The target is a type II toxin-antitoxin system RelE/ParE family toxin from Butyricimonas.

Target sequence: MRVEWSDEAWKLLDNILQECENRFGKKNVEKFLGRVKRCNQSLVGNPYMGKLEPLLEYLPLSLRTFVLHPYYKIVYYVNEFEDCIYVITLWDSRRDPEEYVKELFDEKKD

Starting minibinder: LAIQLYMLKLLIRHHKKRLRKFQAARRASKKGSARYKRASELIAMHKNMLVKLKASKRIVERLMAQ

Co-folded model of the target and the binder:
Amino acid sequence: MRVEWSDEAWKLLDNILQECENRFGKKNVEKFLGRVKRCNQSLVGNPYMGKLEPLLEYLPLSLRTFVLHPYYKIVYYVNEFEDCIYVITLWDSRRDPEEYVKELFDEKKD
Amino acid sequence: LAIQLYMLKLLIRHHKKRLRKFQAARRASKKGSARYKRASELIAMHKNMLVKLKASKRIVERLMAQ
């Protein structure tokens, strides 16, 4: 089973890494990337380990969250037909999800 | 409802990208091959998912307009 990160997930990760480097330096960027690597490895070993997300329950997919960092969790789902785990986005665990996505909408101007 | 709309937009974009990938893979495959057949199955799966996601998105958009 493969782990694939969406374009949005990669963009958000890149933003997090830039902020991390600016505020805390390259050593902390490397630590964060280590967390990402371990996250991908954990999901391959146990694809359904993430918690089902109640806010997304009625969508036509079973979206799950997995803690990547105390401040961030990934939102993903398992596509067994394609044998693939899709990481769709990241959420800031410190923020109300509704408020967080409003900022993301404004930034993207959707 | 904003979080649901956000996620639906991302899911639609992602499945459209996967659909295009497998359409290209099918065009590159010999008709009748195992690769062609698998690509056709994946195309159908992503198309079906996109129908469901787009329908959900329309519902959420109507609710948000109220």

All structures and binding effects here are model predictions, so experiments might show something different.

## Mutant 1

Binder Ile3 rests on target Trp91, Pro97 and Val101, while binder Arg18 forms salt bridges with target Glu4 and Glu82 and hydrogen-bonds to Tyr86. What do Ile3→Val and Arg18→Gln do?

Result: Predicted binding is about the same, and the starting design remains the running best. Val3 keeps its neighbours and adds target Glu98. Gln18 still bonds to target Tyr86; losing the salt bridges may be offset by less repulsion from target Arg2.

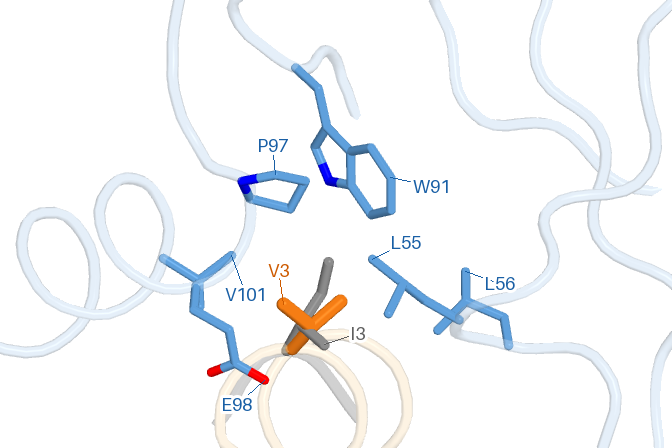
Ile3→Val, with the old side chain gray, the new one orange, and target residues including Trp91, Pro97 and Val101 blue. Here and below, any dashes link polar atoms that lie close in one sampled model; the text follows the consensus of the predictions, so the two can differ.

## Mutant 2

Binder Tyr6 hydrogen-bonds to target Glu8 and Thr89, and binder His15 to target Tyr77. How do Tyr6→Phe and His15→Glu fare?

Result: The model finds little difference, and neither edit is kept. Phe6 loses both bonds but stays against target Val101, Leu104 and Phe105, while Glu15 preserves the bond to Tyr77. The ring at position 6 may matter more than its hydroxyl.

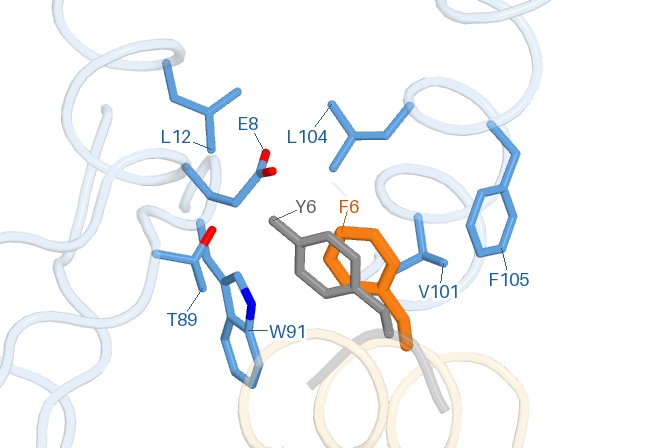
Tyr6→Phe among target Glu8, Thr89, Val101, Leu104 and Phe105.

## Mutant 3

Binder Ala2 touches target Phe105 and bonds through its backbone to target Glu98. What if Ala2→Met accompanies His15→Glu, at the position bonded to target Tyr77?

Result: This mutant is predicted to bind more tightly and becomes the running best. Both positions keep their partners, while binder His14 gains a hydrogen bond to target Tyr77 and binder Lys9 reaches Phe105. Methionine may cover Phe105 better than alanine, though neither edit is tested alone.

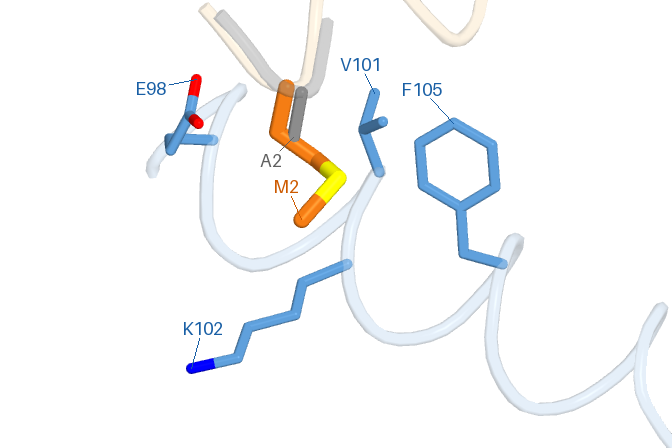
Ala2→Met beside target Glu98, Lys102 and Phe105.

## Mutant 4

Binder Ala25 has no lasting contact with the target, whereas binder Met45 lies against target Phe81 and Glu82. What follows from Ala25→Thr and Met45→Pro?

Result: Predicted binding hardly moves, so the running best stands. Thr25 stays out of contact, and Pro45 retains only Phe81. Proline usually strains a helix, and the contacts do not explain why it is tolerated here.

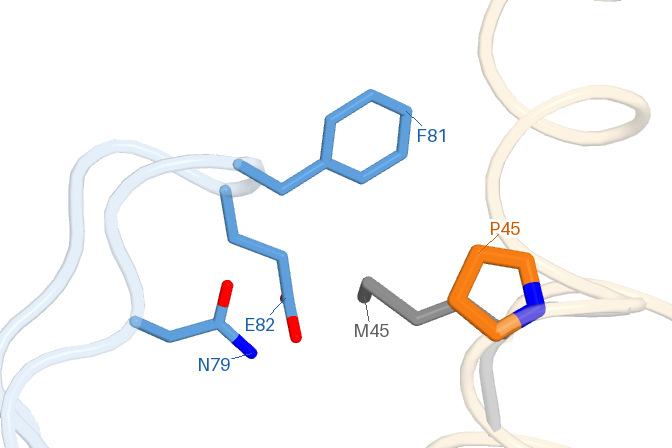
Met45→Pro near target Asn79, Phe81 and Glu82.

## Mutant 5

Binder Leu8 meets target Leu59, and binder Arg13 sits near the like charge of target Lys108. How does the complex respond to Leu8→Arg and Arg13→Ile?

Result: The edits are predicted to destabilize it and are dropped. Arg8 still touches Leu59 and bonds to the backbone of target Tyr58, while Ile13 finds no partner. Placing a charge against a hydrophobic patch may cost more than the new bond returns.

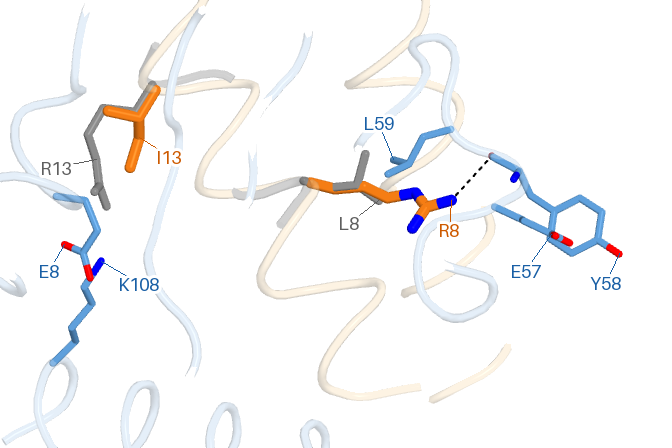
Leu8→Arg and Arg13→Ile with target Tyr58, Leu59 and Lys108.

## Mutant 6

Binder Lys17 makes a salt bridge with target Asp7, and binder Leu53 leans on target Pro60. What is the effect of Lys17→His and Leu53→Ser?

Result: By the model, this mutant is far less likely to bind, and it is discarded. His17 loses the bridge, Ser53 only grazes Pro60, and binder Glu15 loses its bond to target Tyr77. Lost charge pairing and lost hydrophobic cover could both contribute.

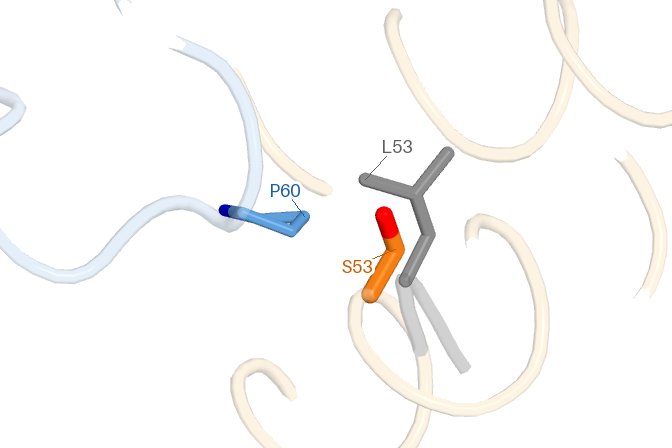
Leu53→Ser beside target Pro60.

## Mutant 7

Binder Leu5 contacts target Phe105, and binder Arg38 hydrogen-bonds to the backbone of target Phe81. What happens with Leu5→Tyr and Arg38→Tyr?

Result: Weaker binding is predicted, leaving the running best unchanged. Both tyrosines keep those contacts, and Tyr38 also presses against Phe81, while binder Met45 parts from target Glu82. These changes offer no clear explanation.

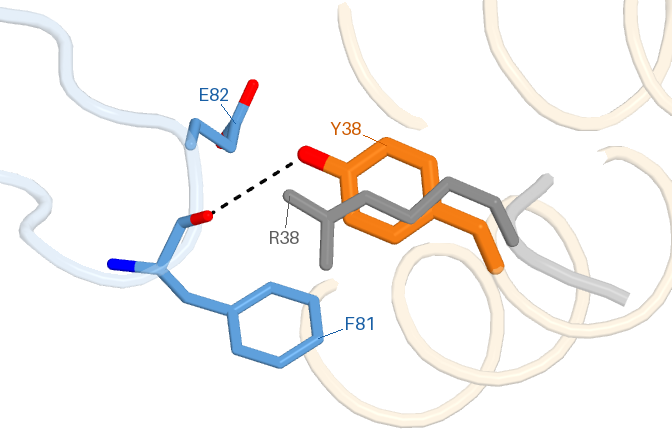
Arg38→Tyr next to target Phe81 and Glu82.

## Mutant 8

Binder His14 bonds to target Tyr77 and touches Tyr86 and Ile88. Binder Arg18 pairs with target Glu4 and Glu82, close to Arg2. What do His14→Asn and Arg18→Gln bring?

Result: The pair is predicted to stabilize the complex and joins the running best. Asn14 touches only Ile88, Gln18 hydrogen-bonds to target Glu4 and Tyr86, and binder Lys21 gains a salt bridge with Glu4. Neutral amides may suit this patch of mixed charge. Gln18 brought no net gain in mutant 1, so it cannot take sole credit.

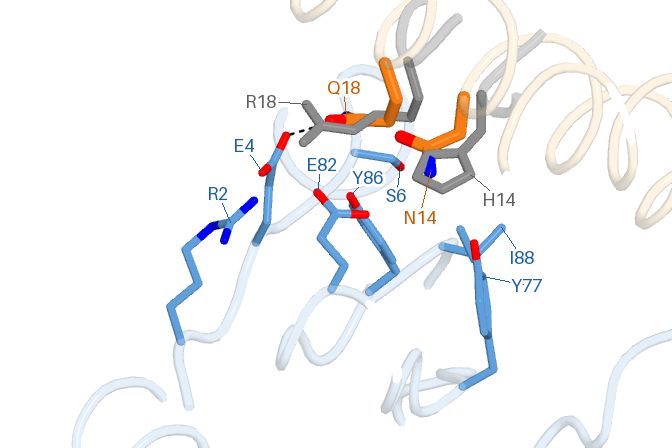
His14→Asn and Arg18→Gln facing target Arg2, Glu4, Tyr86 and Ile88.

## Mutant 9

Binder Met7 nestles among target Leu56, Val75, Ile88, Thr89 and Trp91, and binder Glu15 bonds to target Tyr77. How do Met7→Val and Glu15→Tyr compare with the running best?

Result: The mutant is predicted to bind more weakly and is set aside. Val7 reaches only target Leu56 and Leu59, and Tyr15 trades the hydrogen bond for packing against target Leu61 and Tyr77. Valine is probably too short for this pocket, although Tyr15 may share the blame.

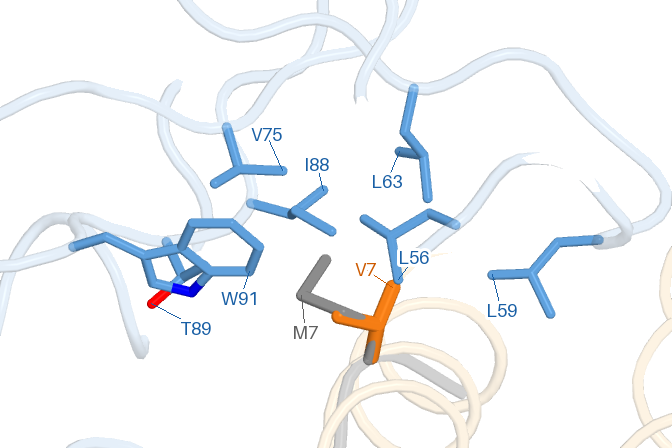
Met7→Val amid target Leu56, Leu59, Val75, Ile88 and Trp91.

## Mutant 10

Binder Asn14 touches target Ile88, and binder Phe22 lies over target Glu82. What comes of Asn14→Lys and Phe22→Leu?

Result: A large destabilization is predicted, and both edits are rejected. Lys14 forms a salt bridge with target Glu4 and touches Tyr86, while binder Gln18 loses its hydrogen bonds to both. Leu22 has no persistent contact. Lysine may be disrupting an existing polar network by competing for its partners.

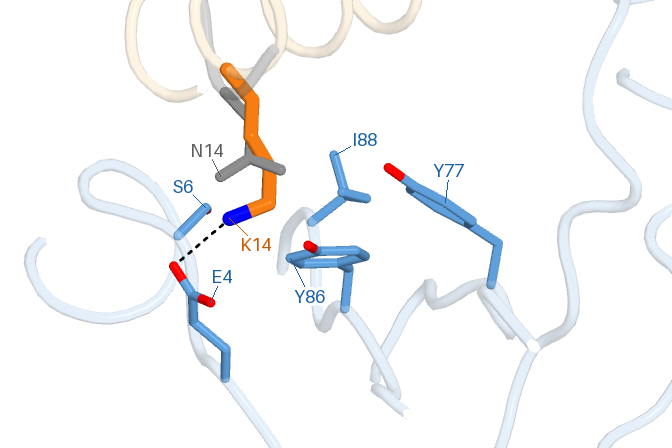
Asn14→Lys near target Glu4, Tyr86 and Ile88.

## Mutant 11

In the running best, binder Leu1 has no stable contact, and binder Ile3 touches target Leu55, Leu56, Trp91, Pro97, Glu98 and Val101. What do Leu1→Gly and Ile3→Val do?

Result: The model rates this mutant more likely to bind, making it the running best. Gly1 remains free, and Val3 gives up Leu55 and Leu56 while keeping the rest. The contacts do not account for the gain. Since Val3 also appeared in the neutral mutant 1, Gly1 or the changed background may matter.

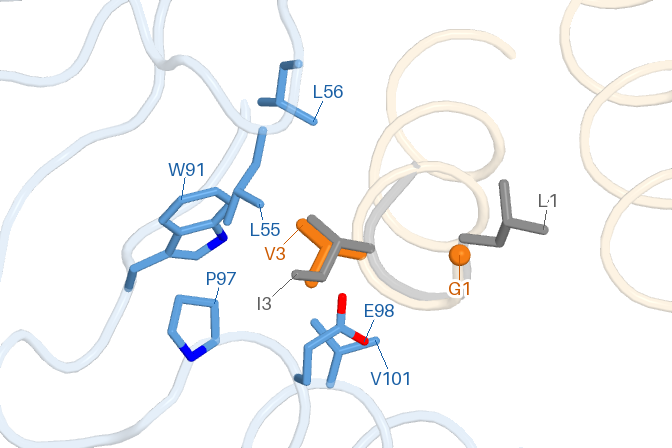
Leu1→Gly and Ile3→Val with target Leu55, Leu56, Trp91, Pro97 and Val101.

## Mutant 12

Binder Leu11 fits against target Leu61, Leu63, Tyr77 and Ile88, and binder His46 hydrogen-bonds to target Glu82. How do Leu11→Met and His46→Lys fare?

Result: Binding is predicted to weaken, so neither is carried forward. Lys46 makes a salt bridge with Glu82, but binder Met11, Met7 and Asn14 all lose touch with target Ile88. Branched leucine may hold this hydrophobic cluster together better than flexible methionine.

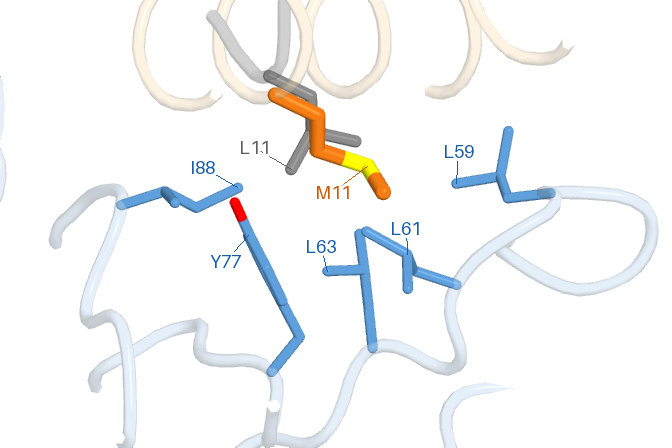
Leu11→Met among target Leu61, Leu63, Tyr77 and Ile88.

## Mutant 13

Binder Val3 sits on target Trp91, Pro97, Glu98 and Val101, while binder Gln18 bonds to target Glu4 and Tyr86. What follows from Val3→Ser and Gln18→Met?

Result: This mutant is predicted to bind far more weakly and is dropped. Ser3 merely brushes Val101, and Met18 touches Glu4 and Tyr86 without hydrogen bonds. Each edit plausibly mismatches its site, putting a polar group on a largely hydrophobic patch and a nonpolar one among hydrogen-bond partners.

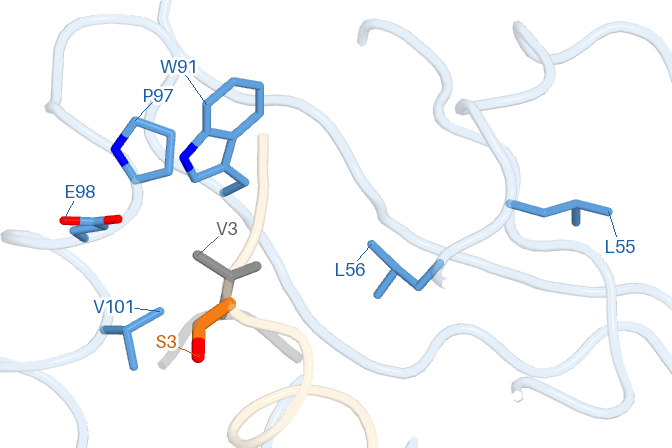
Val3→Ser beside target Trp91, Pro97 and Val101.

## Mutant 14

Binder Glu15 hydrogen-bonds to target Tyr77, and binder Glu41 lies along target Phe81. What happens with Glu15→Tyr and Glu41→Lys?

Result: The complex is predicted to be less stable, and the running best stays. Lys41 keeps its contact, while Tyr15 again meets target Leu61 and Tyr77 without the bond. Both mutants carrying Tyr15 fall behind, suggesting that a smaller polar residue suits this position.

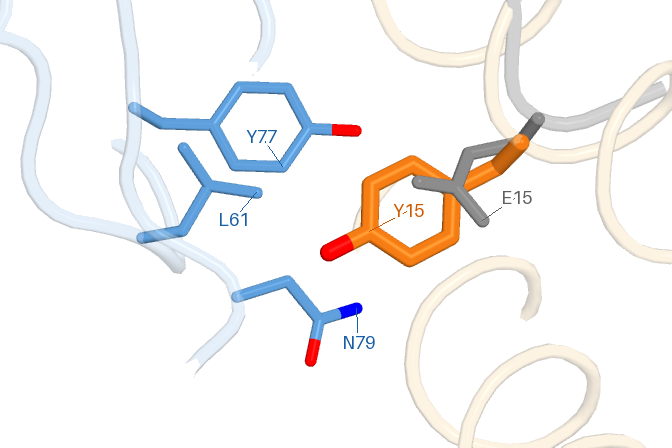
Glu15→Tyr near target Leu61, Tyr77 and Asn79.

## Mutant 15

Binder Met2 covers target Lys102 and Phe105, and binder Phe22 touches target Glu82. What is the effect of Met2→Val and Phe22→Ile?

Result: By the model, binding is about as likely as before, and the edits are not adopted. Val2 keeps both partners and adds target Glu98, while Ile22 scarcely reaches Glu82. The Phe22 contact seems dispensable, which points toward Lys14 as the larger problem in mutant 10.

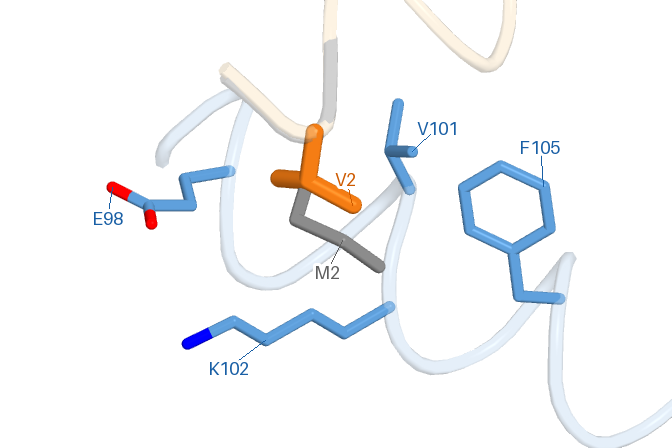
Met2→Val against target Glu98, Lys102 and Phe105.

## Mutant 16

Binder Leu10 contacts target Glu8, Ile88 and Thr89, and binder Arg13 lies near target Lys108. What do Leu10→Met and Arg13→Glu bring?

Result: Predicted binding is essentially unchanged, and the running best is retained. Glu13 forms a salt bridge with Lys108, while Met10 touches Glu8 and Lys108 but leaves Ile88 and Thr89. Better charge pairing may cancel poorer packing.

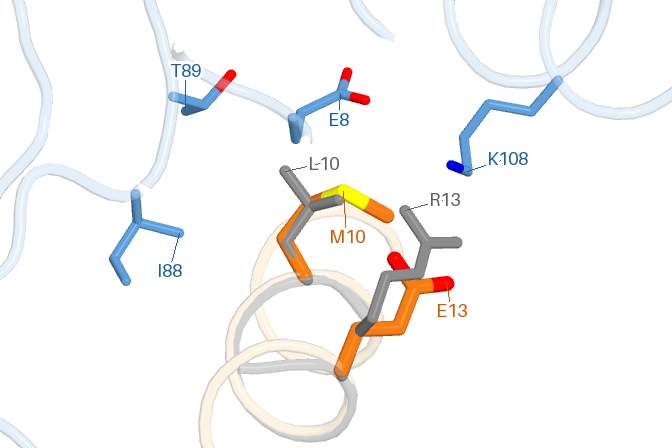
Leu10→Met and Arg13→Glu with target Glu8, Ile88, Thr89 and Lys108.

## What this target wants

The overall best is mutant 11, which carries Leu1→Gly, Ala2→Met, Ile3→Val, His14→Asn, His15→Glu and Arg18→Gln. It is predicted to bind far more tightly than the starting design.

Final sequence: GMVQLYMLKLLIRNEKKQLRKFQAARRASKKGSARYKRASELIAMHKNMLVKLKASKRIVERLMAQ

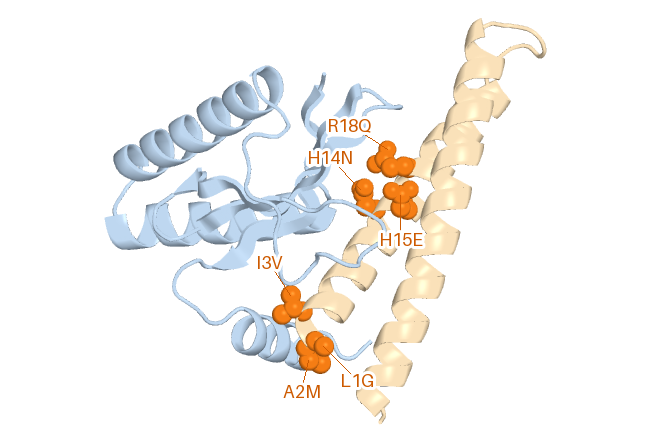
The final complex, with the target pale blue, the binder pale orange and side chains that differ from the start as orange spheres.

The predictions favor a hydrophobic face on the binder's first helix. It has methionine or valine at position 2 against target Phe105, a branched nonpolar residue at 3 beside target Trp91, an aromatic ring at 6, and methionine at 7 and leucine at 11 around target Ile88.

Farther along, they favor polar residues: binder Asn14, Glu15 facing target Tyr77, and binder Gln18 bonded to target Glu4 and Tyr86. Binder Lys17 and Lys21 pair with target Asp7 and Glu4. The second helix covers target Phe81 and Pro60, the latter partly through binder Leu53.

Because edits came in pairs, the warnings are inferences. The predictions argue against serine at binder position 3 or 53, a short side chain at 7, arginine at 8, lysine at 14, tyrosine at 15, and losing the polar partnerships at 17 and 18. They also disfavor a new salt bridge that comes at the cost of existing packing or hydrogen bonds.